The chemical problem at this site is how to cover an oily surface without stranding the polar groups around it. The target, a putative transposase from Planktothrix, presents leucines and aromatic rings bordered by loops whose amides and charges must give up water when a partner arrives. The binder is a helical minibinder of 91 residues. All structures and binding effects here are predicted, and none is measured.

Target sequence: MKRQWEPEELIEQFTLTEAERTLLANKTGASRLGFAVLLKCFCQDAQFPVKKQEIPKSVISYIARQVEVSPSEWHHYSESFNFKESR

Starting binder: QEEEERKRLAAKLLAALERILARALRKIRRFVRQGDLEGLRIPLHFIKDLRESVKEQPDSERTRRLKRKIDVEESKLKKVIKKLEKKAKAQ

Computed backbone of the complex, before any changes:
């Protein structure tokens, strides 16, 4: 995923659709932000993020505004990526 | 008439979930071909979150079929991750 996004690019690439907003209706806090971020990343023809640092702060912040969750909740959501999986 | 619009919205949401799953699986298969263990951790987490969103949809045969697909694909992914973890430890 590229590191720098102009405001026009953010609007075009990372604006949630009506269907996507409805999918988030019952999610709050970190789950709401985290799922929204991953949803939009899969809408891009970009590499799947390997690490949380691969998603630029500008993208996270833009999506956070749309779902009305603090961008800091991304850290709470992304901590589970490095946690040992329960099988 | 309102009931018909509710059914259309549910179908639209399920179609969106199906497309999202298809895109995720294409990227997962790429990481699997590359043997990229670390590249698979986020997709596994996303698959689990996607299952939860499907559970929130009205129960139907389409919803059940999508849940089964997600379960199958998660199982495949966990097996691949185990194989890659074993290979990494052997090196």
């Amino acid at each position: 995923m590229k590191r720098q996004w102009e405001p026009e690019e953010l609007i075009e690439q990372f604006t949630l659709t009506e269907a996507e907003r409805t999918l988030l209706a019952n999610k709050t806090g970190a789950s709401r932000l985290g799922f929204a971020v991953l949803l939009k990343c899969f809408c891009q023809d970009a590499q799947f993020p390997v690490k949380k640092q691969e998603i630029p702060k500008s993208v996270i912040s833009y999506i956070a505004r749309q779902v009305e969750v603090s961008p800091s909740e991304w850290h709470h959501y992304s901590e589970s990526f490095n946690f040992k999986e329960s099988r | 008439q309102e009931e018909e619009e509710r059914k259309r919205l549910a179908a639209k949401l399920l179609a969106a979930l199906e497309r999202i799953l298809a895109r995720a699986l294409r990227k997962i298969r790429r990481f699997v071909r590359q043997g990229d263990l670390e590249g698979l951790r986020i997709p596994l987490h996303f698959i689990k979150d996607l299952r939860e969103s499907v559970k929130e949809q009205p129960d139907s045969e389409r919803t059940r079929r999508l849940k089964r697909k997600i379960d199958v694909e998660e199982s495949k992914l966990k097996k691949v991750i185990k194989k890659l973890e074993k290979k990494a430890k052997a090196q």

At the start, the binder's first two helices form the interface, and the starting design serves as the running best. Substitutions are always in the binder, and target residues are identified as such.

## Trial 1: L13F/D36L

Put simply, L13F/D36L is predicted to make this binder stick to the target less tightly. L13, in the first helix, rests against target A19, T22 and L23, whereas phenylalanine keeps T22 and L23 but loses A19. In the loop, D36 grazes target V50, and leucine finds no lasting partner. A flat ring may fit less well than a branched chain, though either change could be responsible.

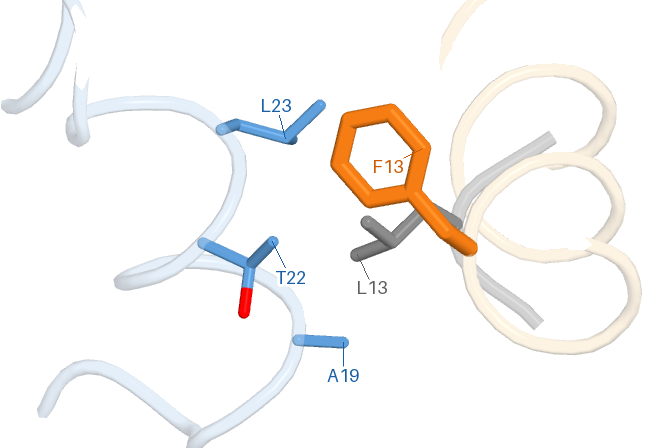
L13F beside target A19, T22 and L23, with the old side chain gray, the new one orange and target residues blue. In every panel, a dashed line is a polar contact in that particular model; the text follows the consensus of the predictions, so the two can differ.

## Trial 2: P43E/E56F

If P43E/E56F is engineered into this binder, the target is expected to find it a far looser partner. Both positions lie in the second helix. F56 lies against target A25 and N26, where glutamate only brushed N26. Position 43 trades a faint contact with target F48 for one with F42. A carboxylate beside these rings may be costly to strip of water, but the contacts alone do not explain so large a loss.

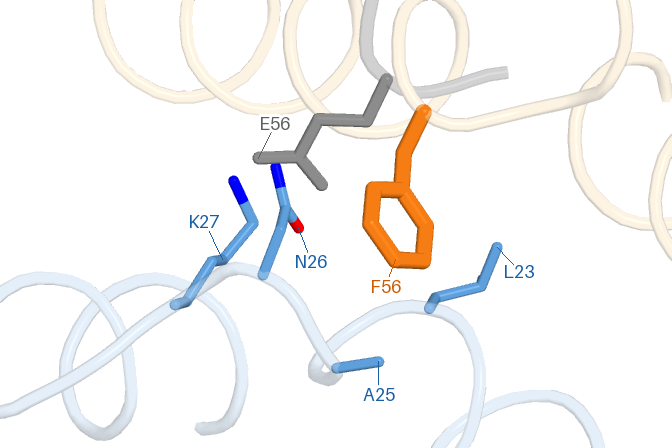
E56F with target L23, A25, N26 and K27.

## Trial 3: A24V/F46I

For A24V/F46I, the predicted effect on binding is strongly unfavorable. In the running best, A24 sits against target F42, and F46 reaches target F35, L38, L39 and F42. The variant cannot be placed on the target with confidence, so its contacts are unknown. Plausibly, isoleucine cannot fill the ring's space, or valine crowds a tight spot. Both also branch at the beta carbon, which helices tend to disfavor.

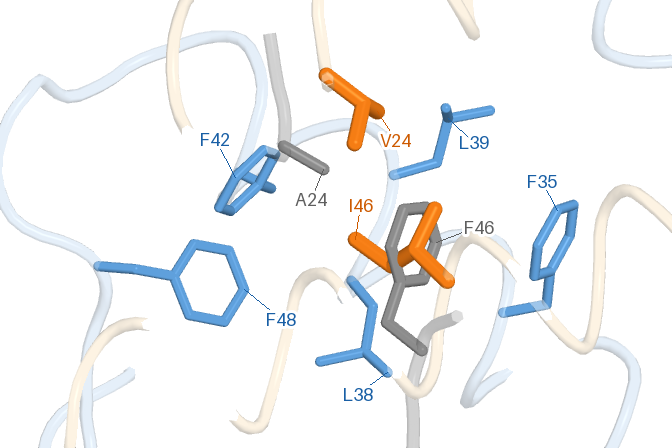
F46I and A24V with target F35, L38, L39, F42 and F48.

## Trial 4: A16Y/I42M

The binder with A16Y/I42M should, by prediction, bind the target about as avidly as the running best. A16 hardly reaches target A19, while tyrosine lies against target E20 and L23 and hydrogen-bonds to E20. Methionine at 42 keeps target L38 and F81, exchanging V50 and K51 for P49. New contacts need not bring a net gain, and the pair is not kept.

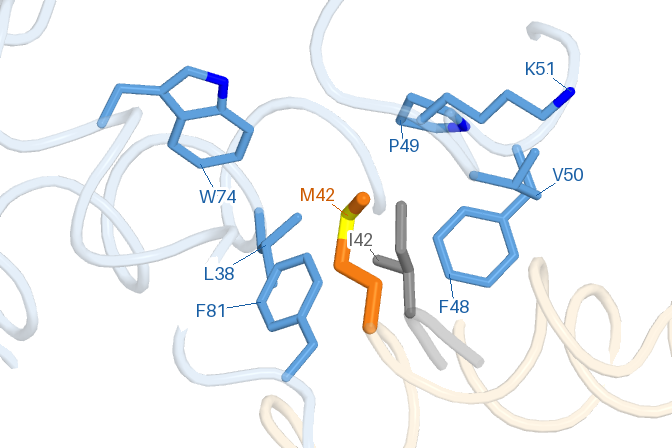
I42M among target L38, F48, P49, V50, K51, W74 and F81.

## Trial 5: R41Q/H45R

In short, R41Q/H45R leaves the predicted grip on the target much as before. Position 41 skims target F81 with either side chain. H45 lies against target Y77 and F81 and hydrogen-bonds to S80. Arginine preserves all this and adds a bond to the Y77 backbone. Both residues offer a flat group with hydrogen-bond donors, which may explain the tolerance. The starting design stays.

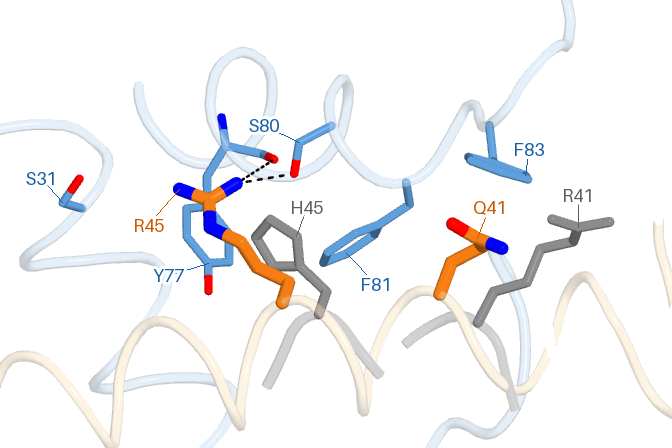
H45R and R41Q with target S31, Y77, S80, F81 and F83.

## Trial 6: D49G/E56G

Given D49G/E56G, the target is expected to find the binder an essentially unchanged partner. D49 touches target F35 and hydrogen-bonds to target Y77. Glycine gives up both, but its backbone bonds to target K27. Position 56 stays at the fringe of target N26. Contacts also shift along the first helix, so resettling may offset the loss. Neither glycine is retained.

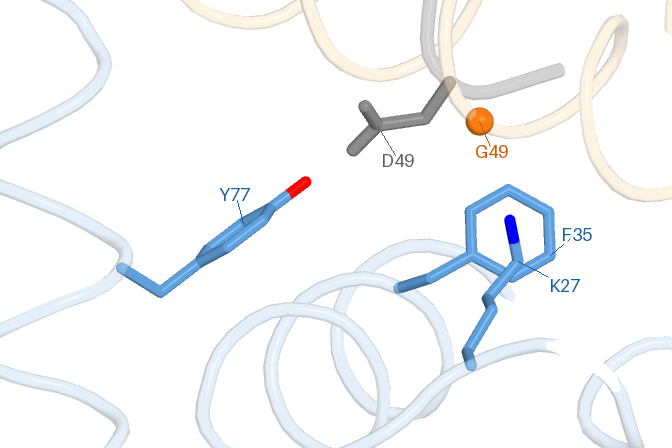
D49G with target K27, F35 and Y77.

## Trial 7: D36L/P43K

D36L/P43K is computed to be unfavorable for binding. Leucine at 36 grazes target V50 just as aspartate does. Lysine at 43 lays its chain against target F42 and F48, a fuller contact than proline makes. The binder's G39 gains a backbone bond to target V50, while its L13 loses target L23. One reading is that gains at one end disturb the other.

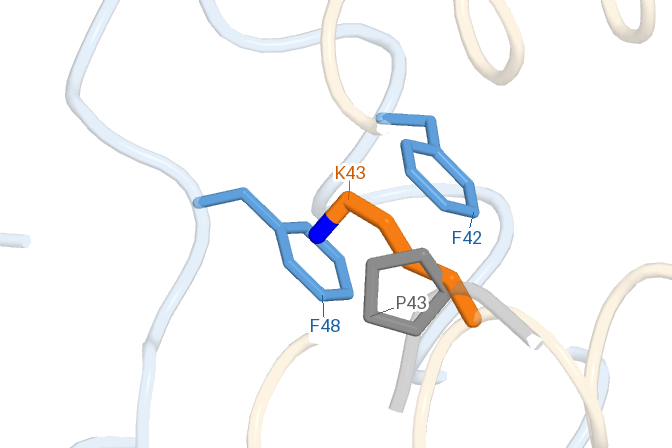
P43K beside target F42 and F48.

## Trial 8: P43T/L44H

The binder with P43T/L44H is predicted to bind more avidly than the running best. T43 lightly touches target F42 instead of F48, position 44 makes no persistent contact before or after, and the binder's E56 settles against target N26. These modest changes do not explain the gain. Threonine restores the backbone NH that proline lacks and, unlike glutamate or lysine, adds no charge, but H44 may matter too. Both are carried into the new running best.

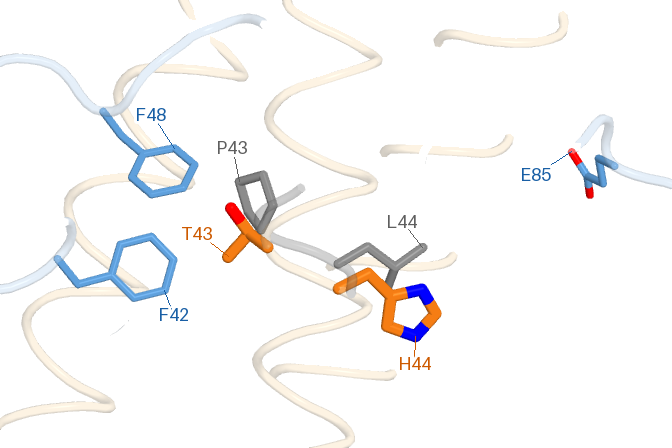
P43T and L44H with target F42, F48 and E85.

## Trial 9: F31K/D49W

Put simply, F31K/D49W makes this binder stick far less tightly in the prediction. Beforehand, F31 lies against target F48, and D49 meets target F35 and Y77. Afterward, no reliable bound arrangement emerges. Lysine replaces a nonpolar ring with a charge, and tryptophan may be too bulky for the aspartate's space. Either could be the cause.

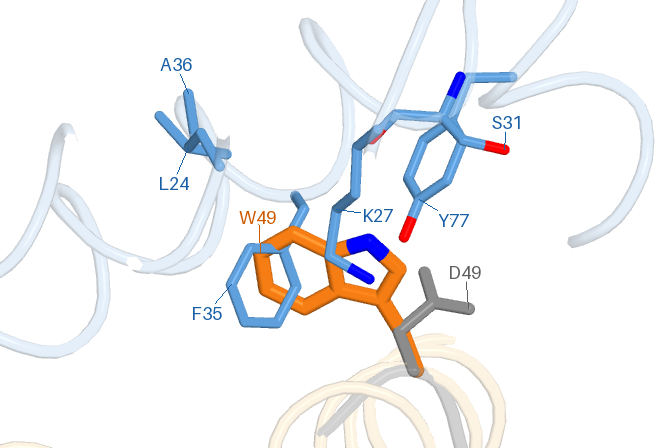
D49W, overlaid on the running best's pose, with target L24, K27, S31, F35, A36 and Y77.

## Trial 10: K27L/E38D

With K27L/E38D built in, the target is expected to find the binder a looser partner. The binder's K27 does two jobs: its carbon chain lies against target F42 and F48, and it hydrogen-bonds to the backbone of target Q44 and A46. Leucine can do only the first. Meanwhile, the shorter D38 loses glutamate's contact with target K51 and just grazes V50, so both positions give something up.

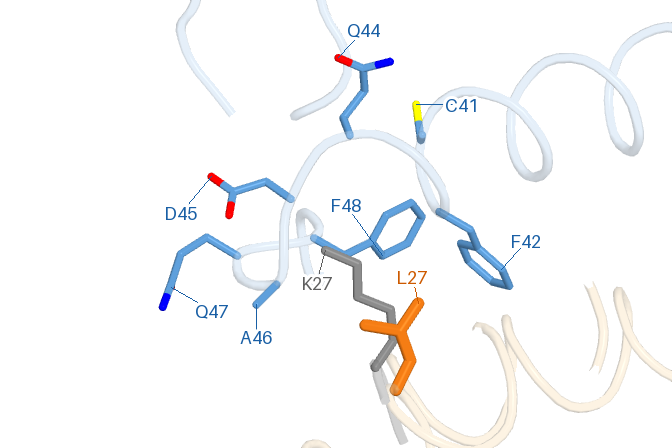
K27L with target C41, F42 and the loop from Q44 to F48.

## Trial 11: K27L/I42V

For K27L/I42V, the binding forecast is unfavorable. Leucine again keeps the target's rings but drops the bonds to its loop. I42, which in this running best touches target L38, F48 and F81, loses F48 when shortened to valine. The binder's S53 also loses its bond to target K27. Lost hydrogen bonds and thinner packing may both contribute.

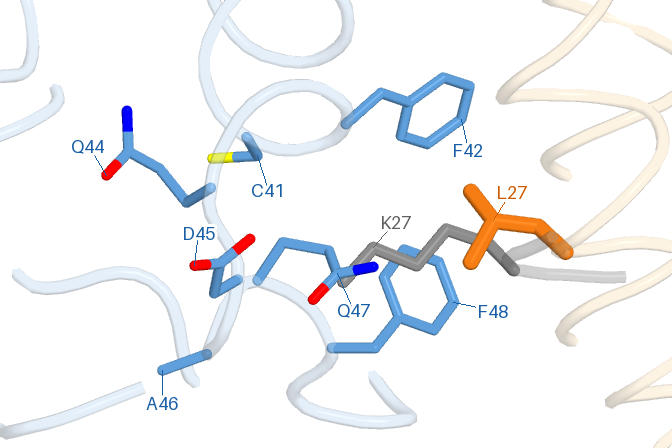
K27L beside target F42, F48 and the loop between them.

## Trial 12: R23K/K27L

The binder with R23K/K27L is expected to bind less avidly than the running best. R23 lies along target F42 and C43 and forms a salt bridge with target D45. Lysine keeps the charge but loses the bridge and most of the packing, perhaps for lack of arginine's reach. L27 adds a contact with target A46 yet cannot bond to the loop, and the binder's L50 loses target F35.

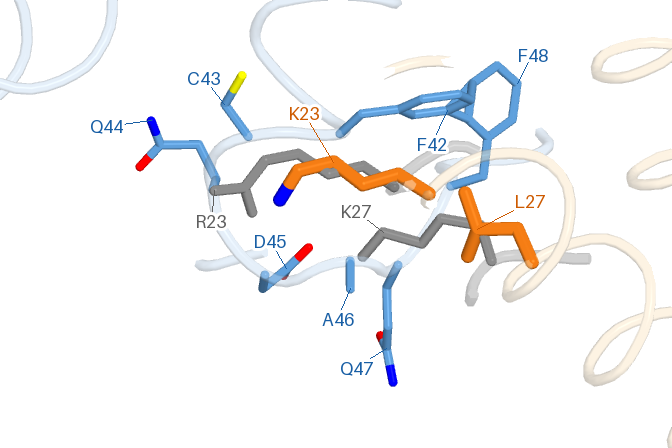
K27L and R23K with target F42 through F48.

## Trial 13: D49N/L50S

In plain terms, D49N/L50S is predicted to make the binder stick far less tightly. Asparagine stays against target F35 and hydrogen-bonds to target K27, but loses the bond to Y77. Serine hardly reaches F35, which L50 covered, and the binder's L13 and S53 lose contacts with target L23 and K27, respectively. Since trial 6 tolerated losing the aspartate, the missing leucine is the likelier cause, though it is not tested alone.

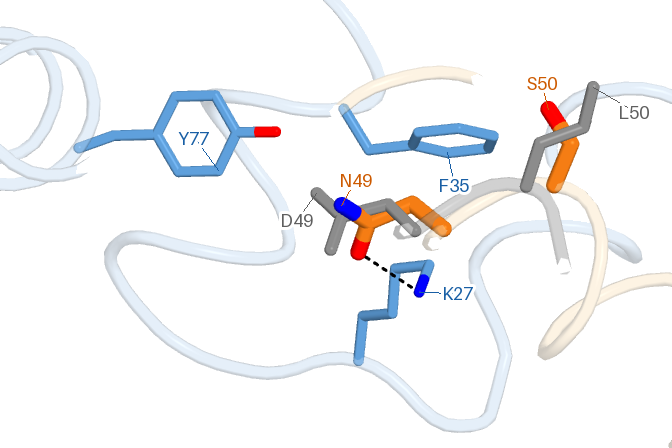
D49N and L50S with target K27, F35 and Y77.

## Trial 14: R30S/I42M

If R30S/I42M is introduced, the target is expected to find the binder a tighter partner. R30 only brushes target Q47, and serine makes no steady contact. M42 touches the same target residues as isoleucine: L38, F48 and F81. Its flexible chain may fit them better, but I42M brought no net gain alongside A16Y in trial 4, so R30S or the changed background may matter. Both substitutions join the running best.

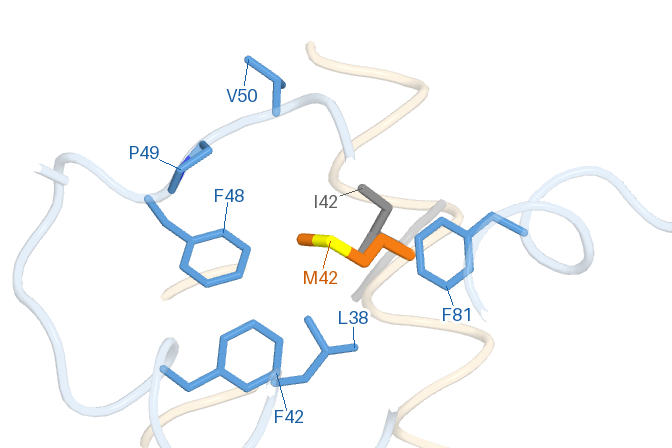
I42M among target L38, F42, F48, P49, V50 and F81.

## Trial 15: F31Y/D49G

The modelled effect of F31Y/D49G on binding is unfavorable. F31 by now only skims target F48, and tyrosine skims F42 and V50 instead. G49 keeps the backbone bond to target K27 but loses F35 and Y77. The binder's K27 also loses target F48 and its bond to Q44. Because D49G was tolerated in trial 6, the added hydroxyl may be the disturbance, although the background differs.

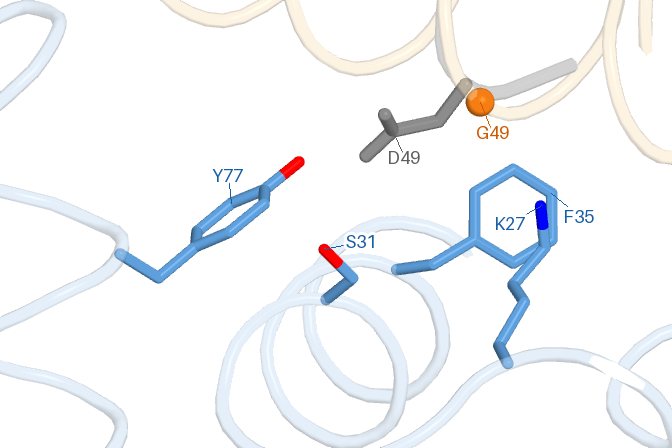
D49G with target K27, S31, F35 and Y77.

## Trial 16: K12F/D36Y

The binder with K12F/D36Y is predicted to bind less avidly than the running best. F12 reaches target A19, where lysine made no steady contact, and Y36 loses aspartate's faint contact with target V50. This hardly explains the decline. Replacing exposed charges with rings may harm the binder itself more than it helps the interface.

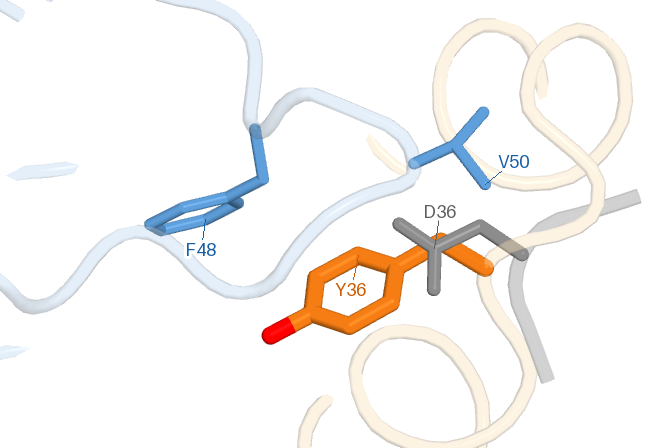
D36Y with target F48 and V50.

## Trial 17: K27L/V80I

Put simply, K27L/V80I is computed to loosen the binder's hold. Position 80, in the third helix, stays clear of the target as either residue. L27 keeps target F42 and F48 but loses the bond to the Q44 backbone. With so conservative a companion change, this is the clearest suggestion that the lysine's amino group matters.

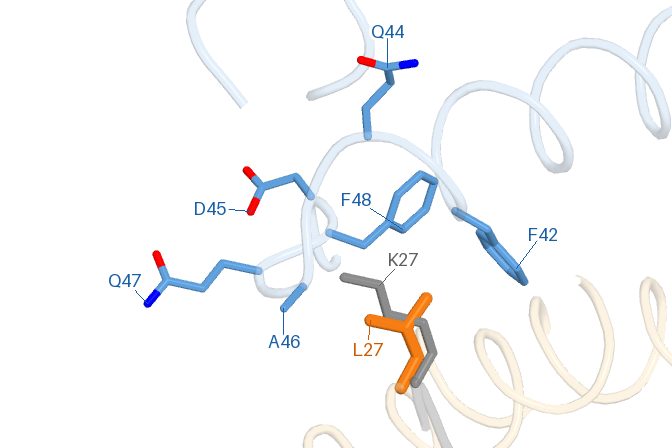
K27L with target F42 and Q44 through F48.

## Trial 18: F31W/D36L

Faced with F31W/D36L, the target is expected to find the binder a far looser partner. Tryptophan spreads over target F48, P49 and V50, well beyond phenylalanine's light touch, and L36 now sits against V50. Backbone bonds to target C43 and V50 appear, yet the binder's K27 loses target F42 and its bond to Q44. The added bulk may displace a more valuable interaction.

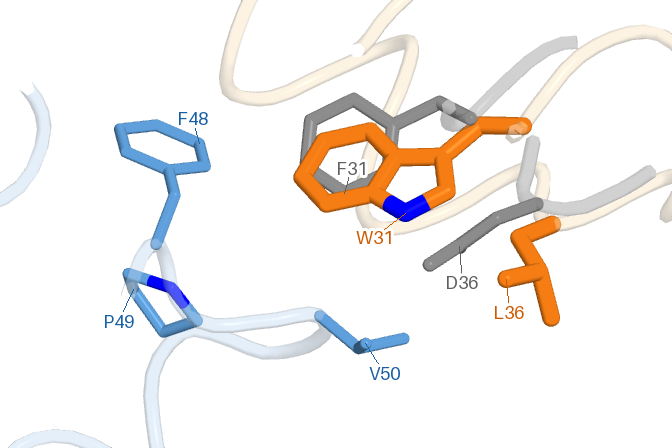
F31W and D36L with target F48, P49 and V50.

## What the target asks of a binder

The best design overall carries R30S/I42M/P43T/L44H. Its interface is modelled with confidence, and its predicted binding is far better than that of the start.

Final binder: QEEEERKRLAAKLLAALERILARALRKIRSFVRQGDLEGLRMTHHFIKDLRESVKEQPDSERTRRLKRKIDVEESKLKKVIKKLEKKAKAQ

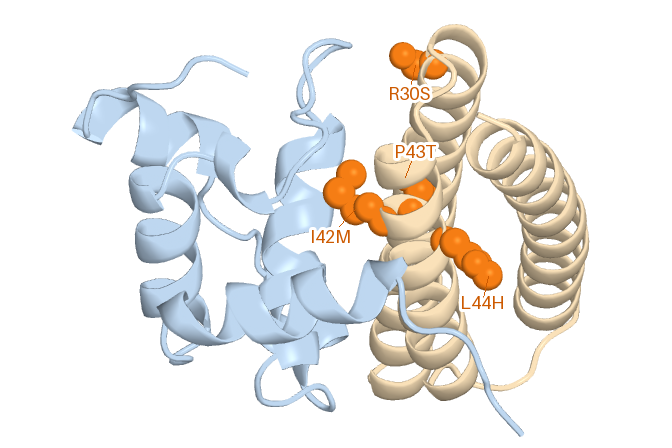
The final complex, with the target pale blue, the binder pale orange and side chains that differ from the start as orange spheres.

Because substitutions come in pairs, preferences at single positions remain inferences. The predictions favor a nonpolar center, with the binder's F46 against target F35, L38, L39 and F42, flanked by a small A24 and aliphatic I20 and L50. The binder's L13 and L17 cover target L23, and a long nonpolar chain such as M42 spans target L38, F48 and F81. Uncharged threonine appears to suit position 43, beside target F42.

At the rim, the predictions favor side chains that both pack and hydrogen-bond. The best supported is the binder's K27, since every variant with leucine there fares worse. Arginine is worth keeping at 23, and position 45 appears to accept histidine or arginine against target Y77, S80 and F81. The binder's D49, S53 and E56 bond to target Y77, K27 and N26, respectively, though D49 and E56 seem less essential.

The models argue against shrinking F46 or L50, putting a charge at 43 or tryptophan at 49, replacing F31 with lysine or a larger ring, and making D36 hydrophobic. Extra contacts are a poor guide on this target when they come at the expense of the central packing or the hydrogen bond to the target's Q44 backbone.